Designing a minibinder against phosphoglycolate phosphatase

The target is phosphoglycolate phosphatase from Alphaproteobacteria.

Target sequence: MKYKYAVFDWDGTLADTYPVISAAYDYTFDKMGLLRIPYDEIKRITSTLQNKDTLGYVFKERRDEAAGYFYEYIEKFHTDRLAPMFGAEKLLGFCCEKGLECYLITNKKTRFIKEELEKLGFGKYFKKVVAAGEYAEDKPHPLACHAVFDNRLPPAGEIVVIGDGEADVKTAAAFEHDGERAECIIYDPKRKYRGPEPDHKIESLIEAAAILEKE

Starting binder sequence: MESFWSSAYRAYLSLSEDENDDEAFNLFVKGAALFRKKGMGKEAFREFLKLPREKQREILEKLSR

The two are predicted to dock like this:
Amino acid sequence: MKYKYAVFDWDGTLADTYPVISAAYDYTFDKMGLLRIPYDEIKRITSTLQNKDTLGYVFKERRDEAAGYFYEYIEKFHTDRLAPMFGAEKLLGFCCEKGLECYLITNKKTRFIKEELEKLGFGKYFKKVVAAGEYAEDKPHPLACHAVFDNRLPPAGEIVVIGDGEADVKTAAAFEHDGERAECIIYDPKRKYRGPEPDHKIESLIEAAAILEKE
Amino acid sequence: MESFWSSAYRAYLSLSEDENDDEAFNLFVKGAALFRKKGMGKEAFREFLKLPREKQREILEKLSR
């Protein structure tokens, strides 16, 4: 098999966090006396946001107040109705059976990703997890991406990045070295991805396993 | 709307009483990979999935050479 290292995103890739994030925004708007912006709309207007401060982009000068309410809700409820994306555990199990080392890099804060990994029982699949705020920069900045491999990058051609967003294509780009590049698979079940062209676009995580098996 | 791959896998798994049937998953993935490699279409793959598992194993063995 060509790939020896699989680097995964979490939200919208392995875990269906849409319901709780949507509810947290609704709660925040309500607490602030603001009209709700549907989470689908928020995702659309922030899909190309480079600095990843989604709350700052949406709430502007009231960002800190909004963060207070948003994380109050998340802290209480982020594992409620948390479910894996369809095929997520089968894909992780397939990677492990084939001898791939699996890694996770996420813009979710350390406390929340640890609890969500425990809830789903997915922690056992990952050699290392890099979460938001653990380094001076977050995904897709190379500082955070290289930390996945303790700053000792394997051959880039043996790395596959699997995620659902533009940041994941950039994460794959951050692993480029010695004239080789990492490949990226974008999971886009609703055919709404509009970022840079990945090596593969898939509509099901089961399809990722078939792509990896073909090699 | 659910993707072809997810709907095909759900239908294939529904023929098994075990939601975590590892052989079903492995046959599906290997079949999907080999059918893609050989340029065989999605309709041919759906017909393959309807075959008894013994026949599926035989076909995949021959295609793997």

Every structure and binding outcome here is a computed prediction, with no measurement behind it.

1. What is the net effect on predicted binding of changing N to R at position 26 of the starting binder? Result: A net gain. In the binder's second helix, N26 only grazes target E97, whereas the longer, positively charged R26 forms a salt bridge with it. That pairing probably helps, though the pose also shifts: binder W5 gains packing against target I206 and A210, while binder W5 and S6 lose hydrogen bonds. This variant becomes the working design.

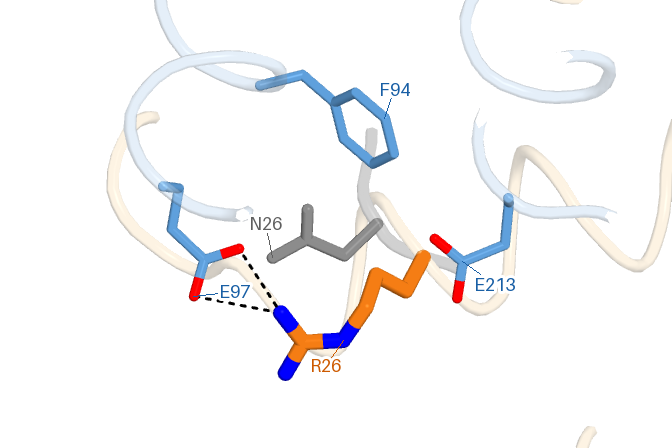
N to R at position 26 beside target F94, E97 and E213, with the old side chain gray, the new one orange and target residues blue. These views use one predicted model apiece and draw its polar contacts as dashes; a bond that most other predictions lack is treated as absent in the text.

2. Do W to Y at position 5 and A to L at position 32 make a better or a worse binder? Result: A better binder, by prediction. Binder Y5 keeps the tryptophan's contact with target E207 but gives up I206 and A210. Binder L32 now reaches target A210, where alanine had no steady contact. The pose shifts again, and binder S6 regains its hydrogen bond to target S204. Leucine may supply useful nonpolar cover, but neither edit can be credited alone. Both are carried forward.

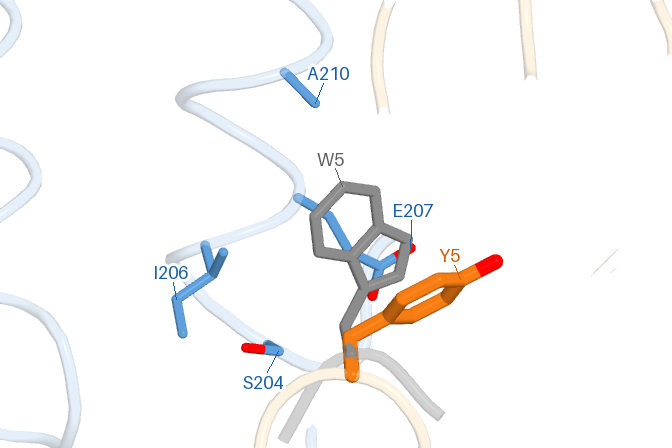
W to Y at position 5, with target S204, I206, E207 and A210.

3. Can A to V at position 24 and M to L at position 40 be made without losing binding? Result: Yes, binding is expected to improve. Neither position, in the second helix and a loop respectively, steadily touches the target before or after. Elsewhere, binder S3 gains a hydrogen bond to the backbone of target E203, and binder A33 loses contact with target K214. The contacts do not clearly explain the gain. Both edits join the working design.

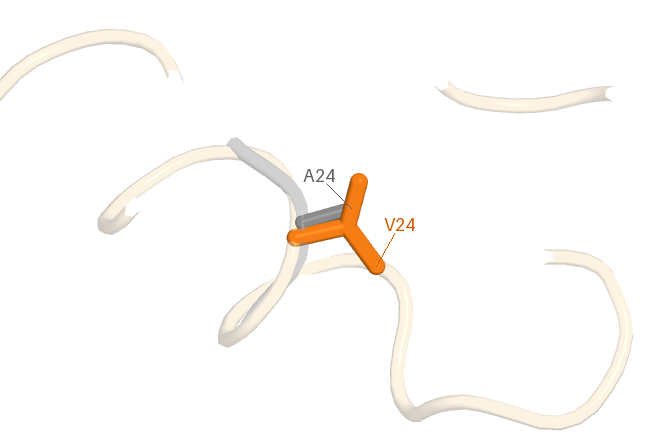
A to V at position 24, with no target residue near enough to draw.

4. Would S to K at position 6 with Y to E at position 9 mature affinity? Result: No, predicted affinity erodes sharply. In the working design, both first-helix residues rest against target F86, with S6 hydrogen bonding to target S204 and Y9 also touching target I206. The variant cannot be placed reliably, so its contacts are unknown. Bringing charges to this largely nonpolar patch is a plausible cause, though the edits' effects cannot be separated. Neither is kept.

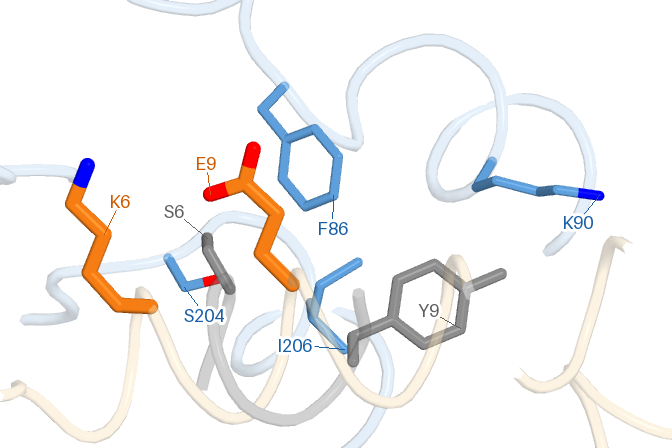
S to K at position 6 and Y to E at position 9, laid onto the earlier pose beside target F86, K90, S204 and I206.

5. Is binding diminished by F to L at position 28? Result: Yes, predicted binding is greatly diminished. Both side chains meet target I206 from the second helix. Nearby contacts rearrange, with some gained but with binder S6 leaving target F86 and binder F25 leaving target A209. The smaller leucine may fill the space beside I206 less well than the flat ring, even though it keeps the same partner. The working design retains F28.

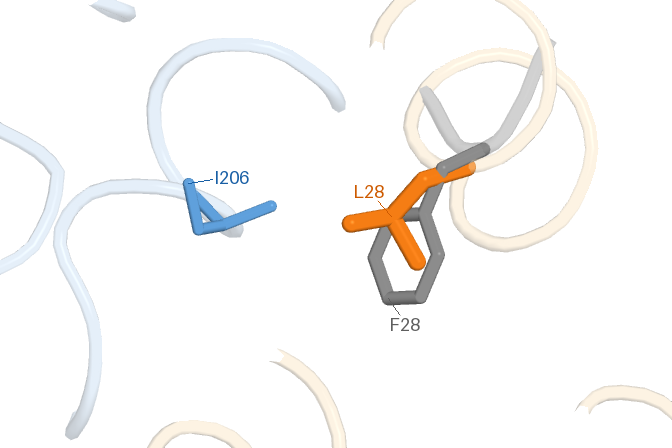
F to L at position 28, with target I206.

6. Is L to F at position 32 predicted to strengthen or weaken binding? Result: It is predicted to weaken it substantially. Binder F32 keeps the contact with target A210 and also reaches E207, while binder S3 loses its hydrogen bond to target E203. The rigid ring may be too bulky for this spot, so touching more of the target need not mean fitting it better. L32 stays.

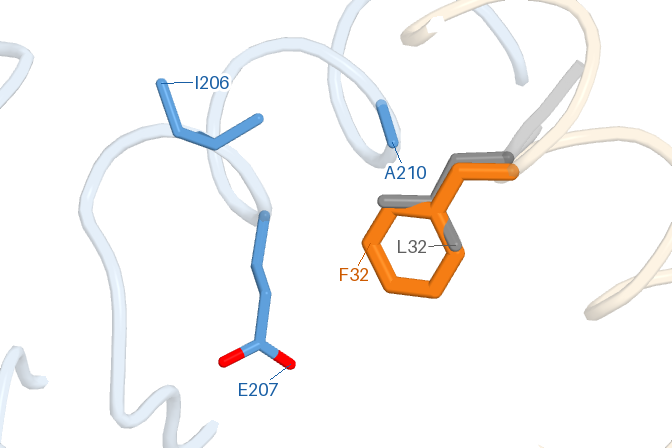
L to F at position 32, with target I206, E207 and A210.

7. What is the net effect of Y to M at position 9 together with D to K at position 21? Result: A net loss in predicted binding. Binder M9 still lies against target F86 and I206, and position 21 only brushes target K90 with either residue. Binder F25 loses contact with target A209. Removing the aromatic ring could be costly, as could placing a positive charge near K90, and this step cannot tell which. Both edits are dropped.

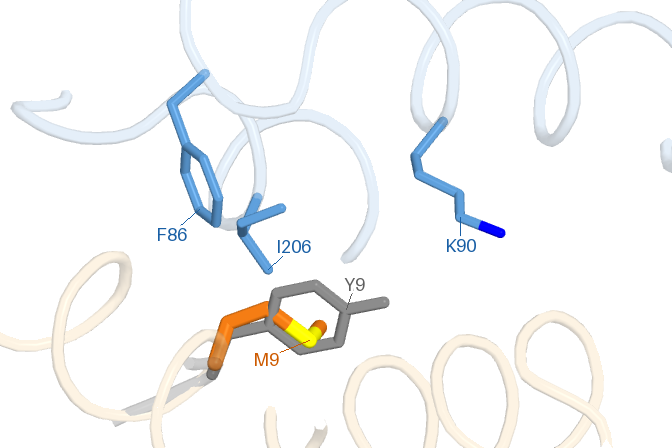
Y to M at position 9, with target F86, K90 and I206.

8. Does R to H at position 26 give a better or a worse binder? Result: Neither; predicted binding stays comparable. Binder R26 lies against target E97 and forms a salt bridge with it, while H26 makes a hydrogen bond instead. Binder F25 again leaves target A209. Taken with step 1, this suggests that a steady polar contact with E97 matters more than a full positive charge. The working design keeps R26.

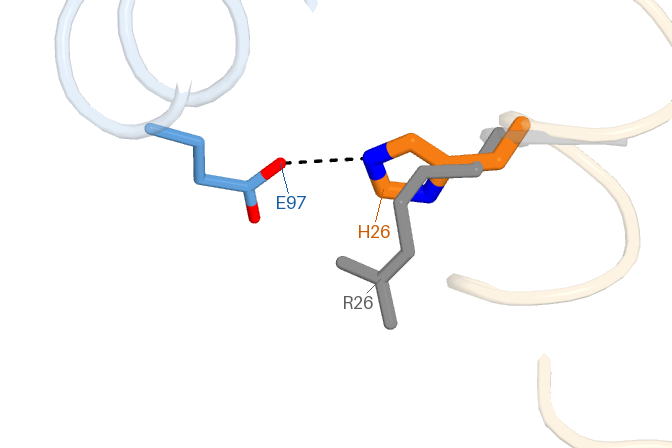
R to H at position 26, with target E97.

9. Can F to Q at position 28 be made without losing binding? Result: No, binding is expected to drop steeply. Binder F28 sits against target I206, but the glutamine variant yields no dependable bound arrangement. A polar amide is probably a poor partner for isoleucine. Since nonpolar leucine also fares badly here, the ring's size and shape seem to matter as well. F28 remains.

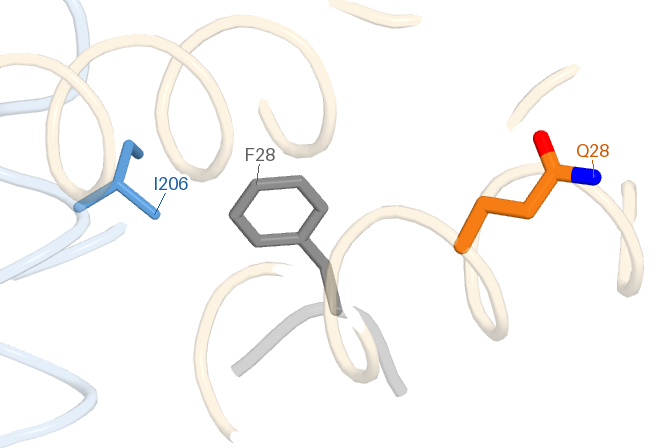
F to Q at position 28, laid onto the earlier pose beside target I206.

10. Would S to R at position 6 count as an affinity-maturing edit? Result: No, it erodes predicted affinity. Binder R6 still touches target F86 but lacks the serine's hydrogen bond to target S204, and the bond from binder S3 to the backbone of target E203 also disappears. Arginine is probably too long to preserve these close polar contacts. The working design keeps S6.

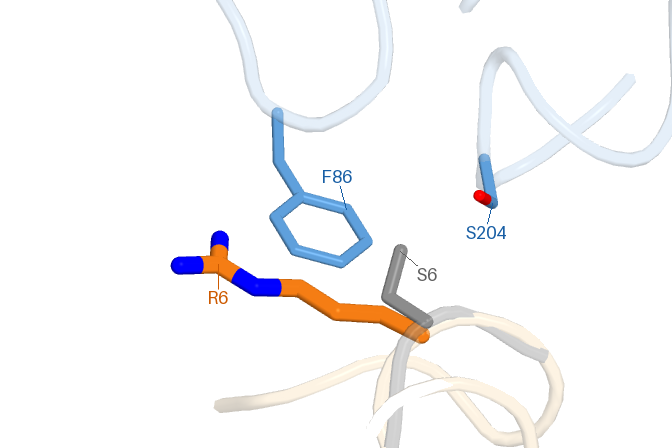
S to R at position 6, with target F86 and S204.

11. Is binding diminished by Y to K at position 5 combined with F to L at position 25? Result: Yes, modelled binding falls a long way. In the working design, Y5 leans on target E207, and F25 nestles among target K90, F94, I206 and A209. The variant's placement is too uncertain to read contacts from. Shrinking so central a residue as F25 could leave a gap, but the loss of the tyrosine may contribute too. Neither edit is carried forward.

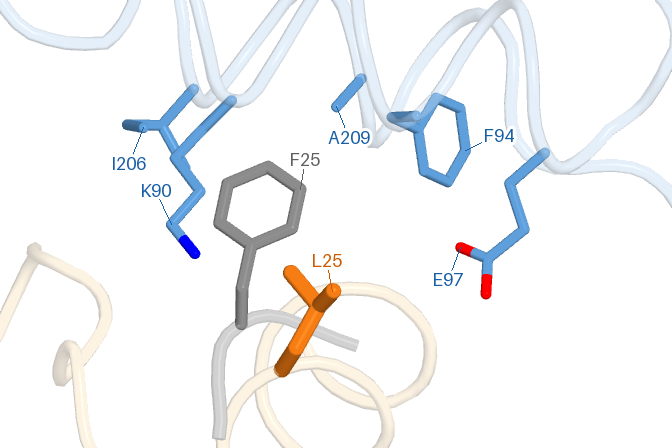
F to L at position 25, laid onto the earlier pose beside target K90, F94, E97, I206 and A209.

12. Are Y to F at position 9 and L to R at position 32 predicted to strengthen or weaken binding? Result: They are predicted to weaken it severely. Binder Y9 covers target F86 and I206, and binder L32 covers target A210, but no trustworthy pose emerges once they change. The first edit removes only a hydroxyl, whereas the second brings a long, charged side chain to a nonpolar contact. Arginine is the likelier cause on chemical grounds, though it is not tested alone. Both edits are discarded.

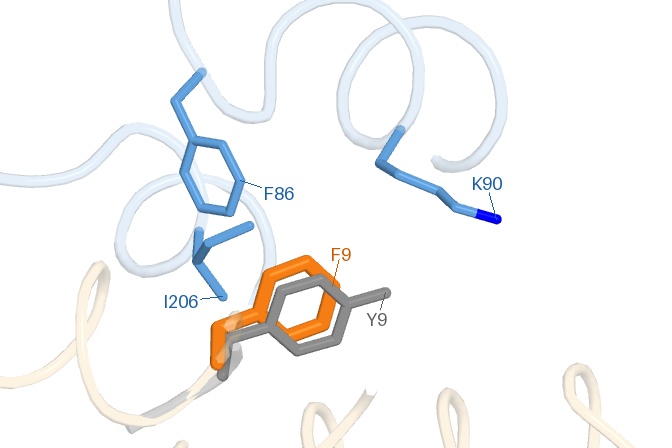
Y to F at position 9, laid onto the earlier pose beside target F86, K90 and I206.

13. What is the net effect of R to M at position 36? Result: A net gain in computed binding. Binder R36, in the second helix, only skims target H200, A210 and I211. M36 settles against target E207, A210, I211 and K214, and binder A33 regains contact with K214. The flexible, uncharged methionine plausibly suits a surface made of nonpolar residues and the carbon stems of charged ones. The edit enters the working design.

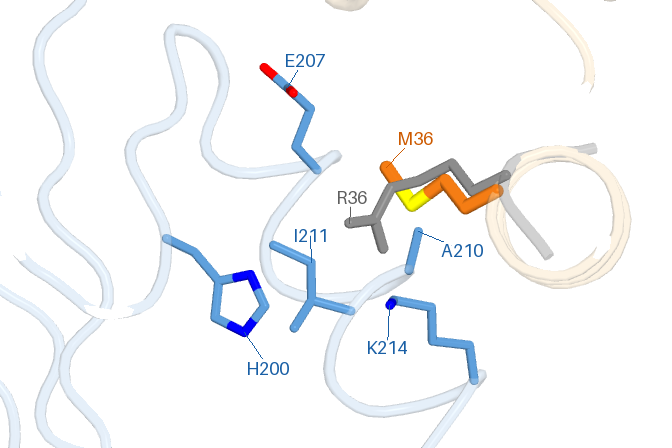
R to M at position 36, with target H200, E207, A210, I211 and K214.

14. Does S to D at position 6 make the binder better or worse? Result: Neither; it is predicted to be comparable. Like serine, binder D6 touches target F86 and hydrogen bonds to target S204. Set against the arginine in step 10, this suggests that the site suits a short polar side chain able to keep that bond. S6 stays in the working design.

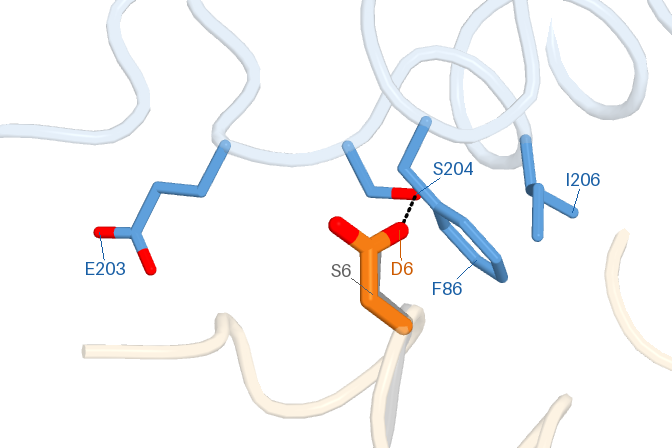
S to D at position 6, with target F86, E203, S204 and I206.

15. Can A to E at position 11 be made without losing binding? Result: Yes, binding is expected to hold steady. This first-helix position has no lasting contact with the target as either residue, which probably explains why it tolerates a charge. Binder M36 loses contact with target I211 at no evident cost. The edit is not carried forward.

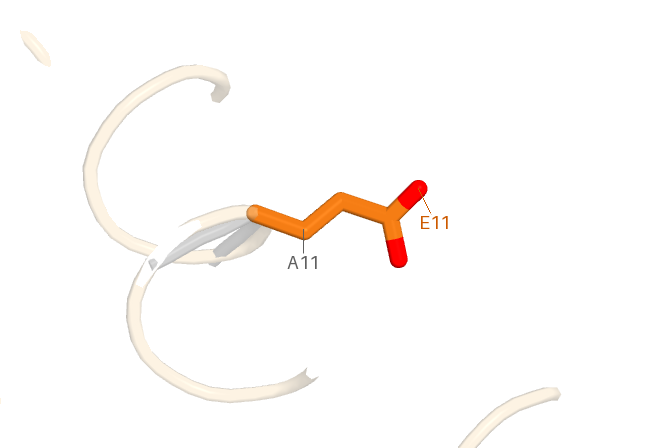
A to E at position 11, with no target residue near enough to draw.

The best design overall comes from step 13. It carries W to Y at position 5, A to V at position 24, N to R at position 26, A to L at position 32, R to M at position 36 and M to L at position 40. It is predicted to bind far better than the starting binder, and its interface is modelled with confidence.

Final binder sequence: MESFYSSAYRAYLSLSEDENDDEVFRLFVKGLALFMKKGLGKEAFREFLKLPREKQREILEKLSR

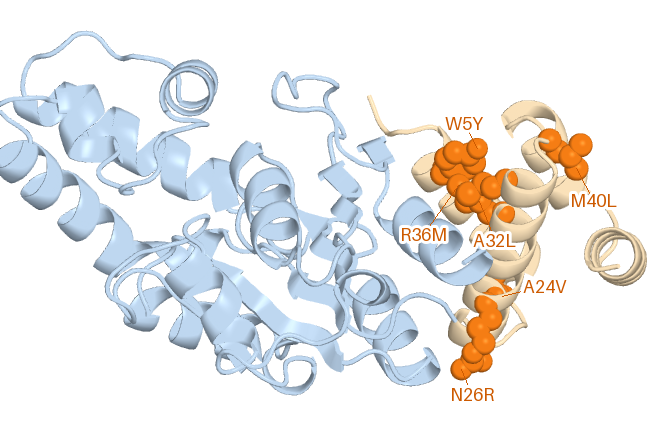
The whole final complex, with the target pale blue, the binder pale orange and side chains that differ from the start as orange spheres.

The predictions favor a binder that covers target F86, F94, I206, A209 and A210 with well-fitted nonpolar side chains. The clearest preferences are phenylalanine at binder position 28, leucine over phenylalanine at 32, and methionine over arginine at 36. Binder Y9 and F25 also appear worth keeping, although they are changed only in paired edits. Binder Y5, R10, V29 and A33 complete the packing, but their individual contributions are untested.

Around this patch, the predictions favor polar side chains of suitable reach: arginine or histidine at binder position 26 for target E97, and serine or aspartate at position 6 for target S204. The best design also pairs binder D22 with target K90 and binder S3 with the backbone of target E203. The predictions argue against a smaller or polar residue at binder position 28, extra bulk at 32, a long positive side chain at 6 and, less certainly, a charge at 9 or 32.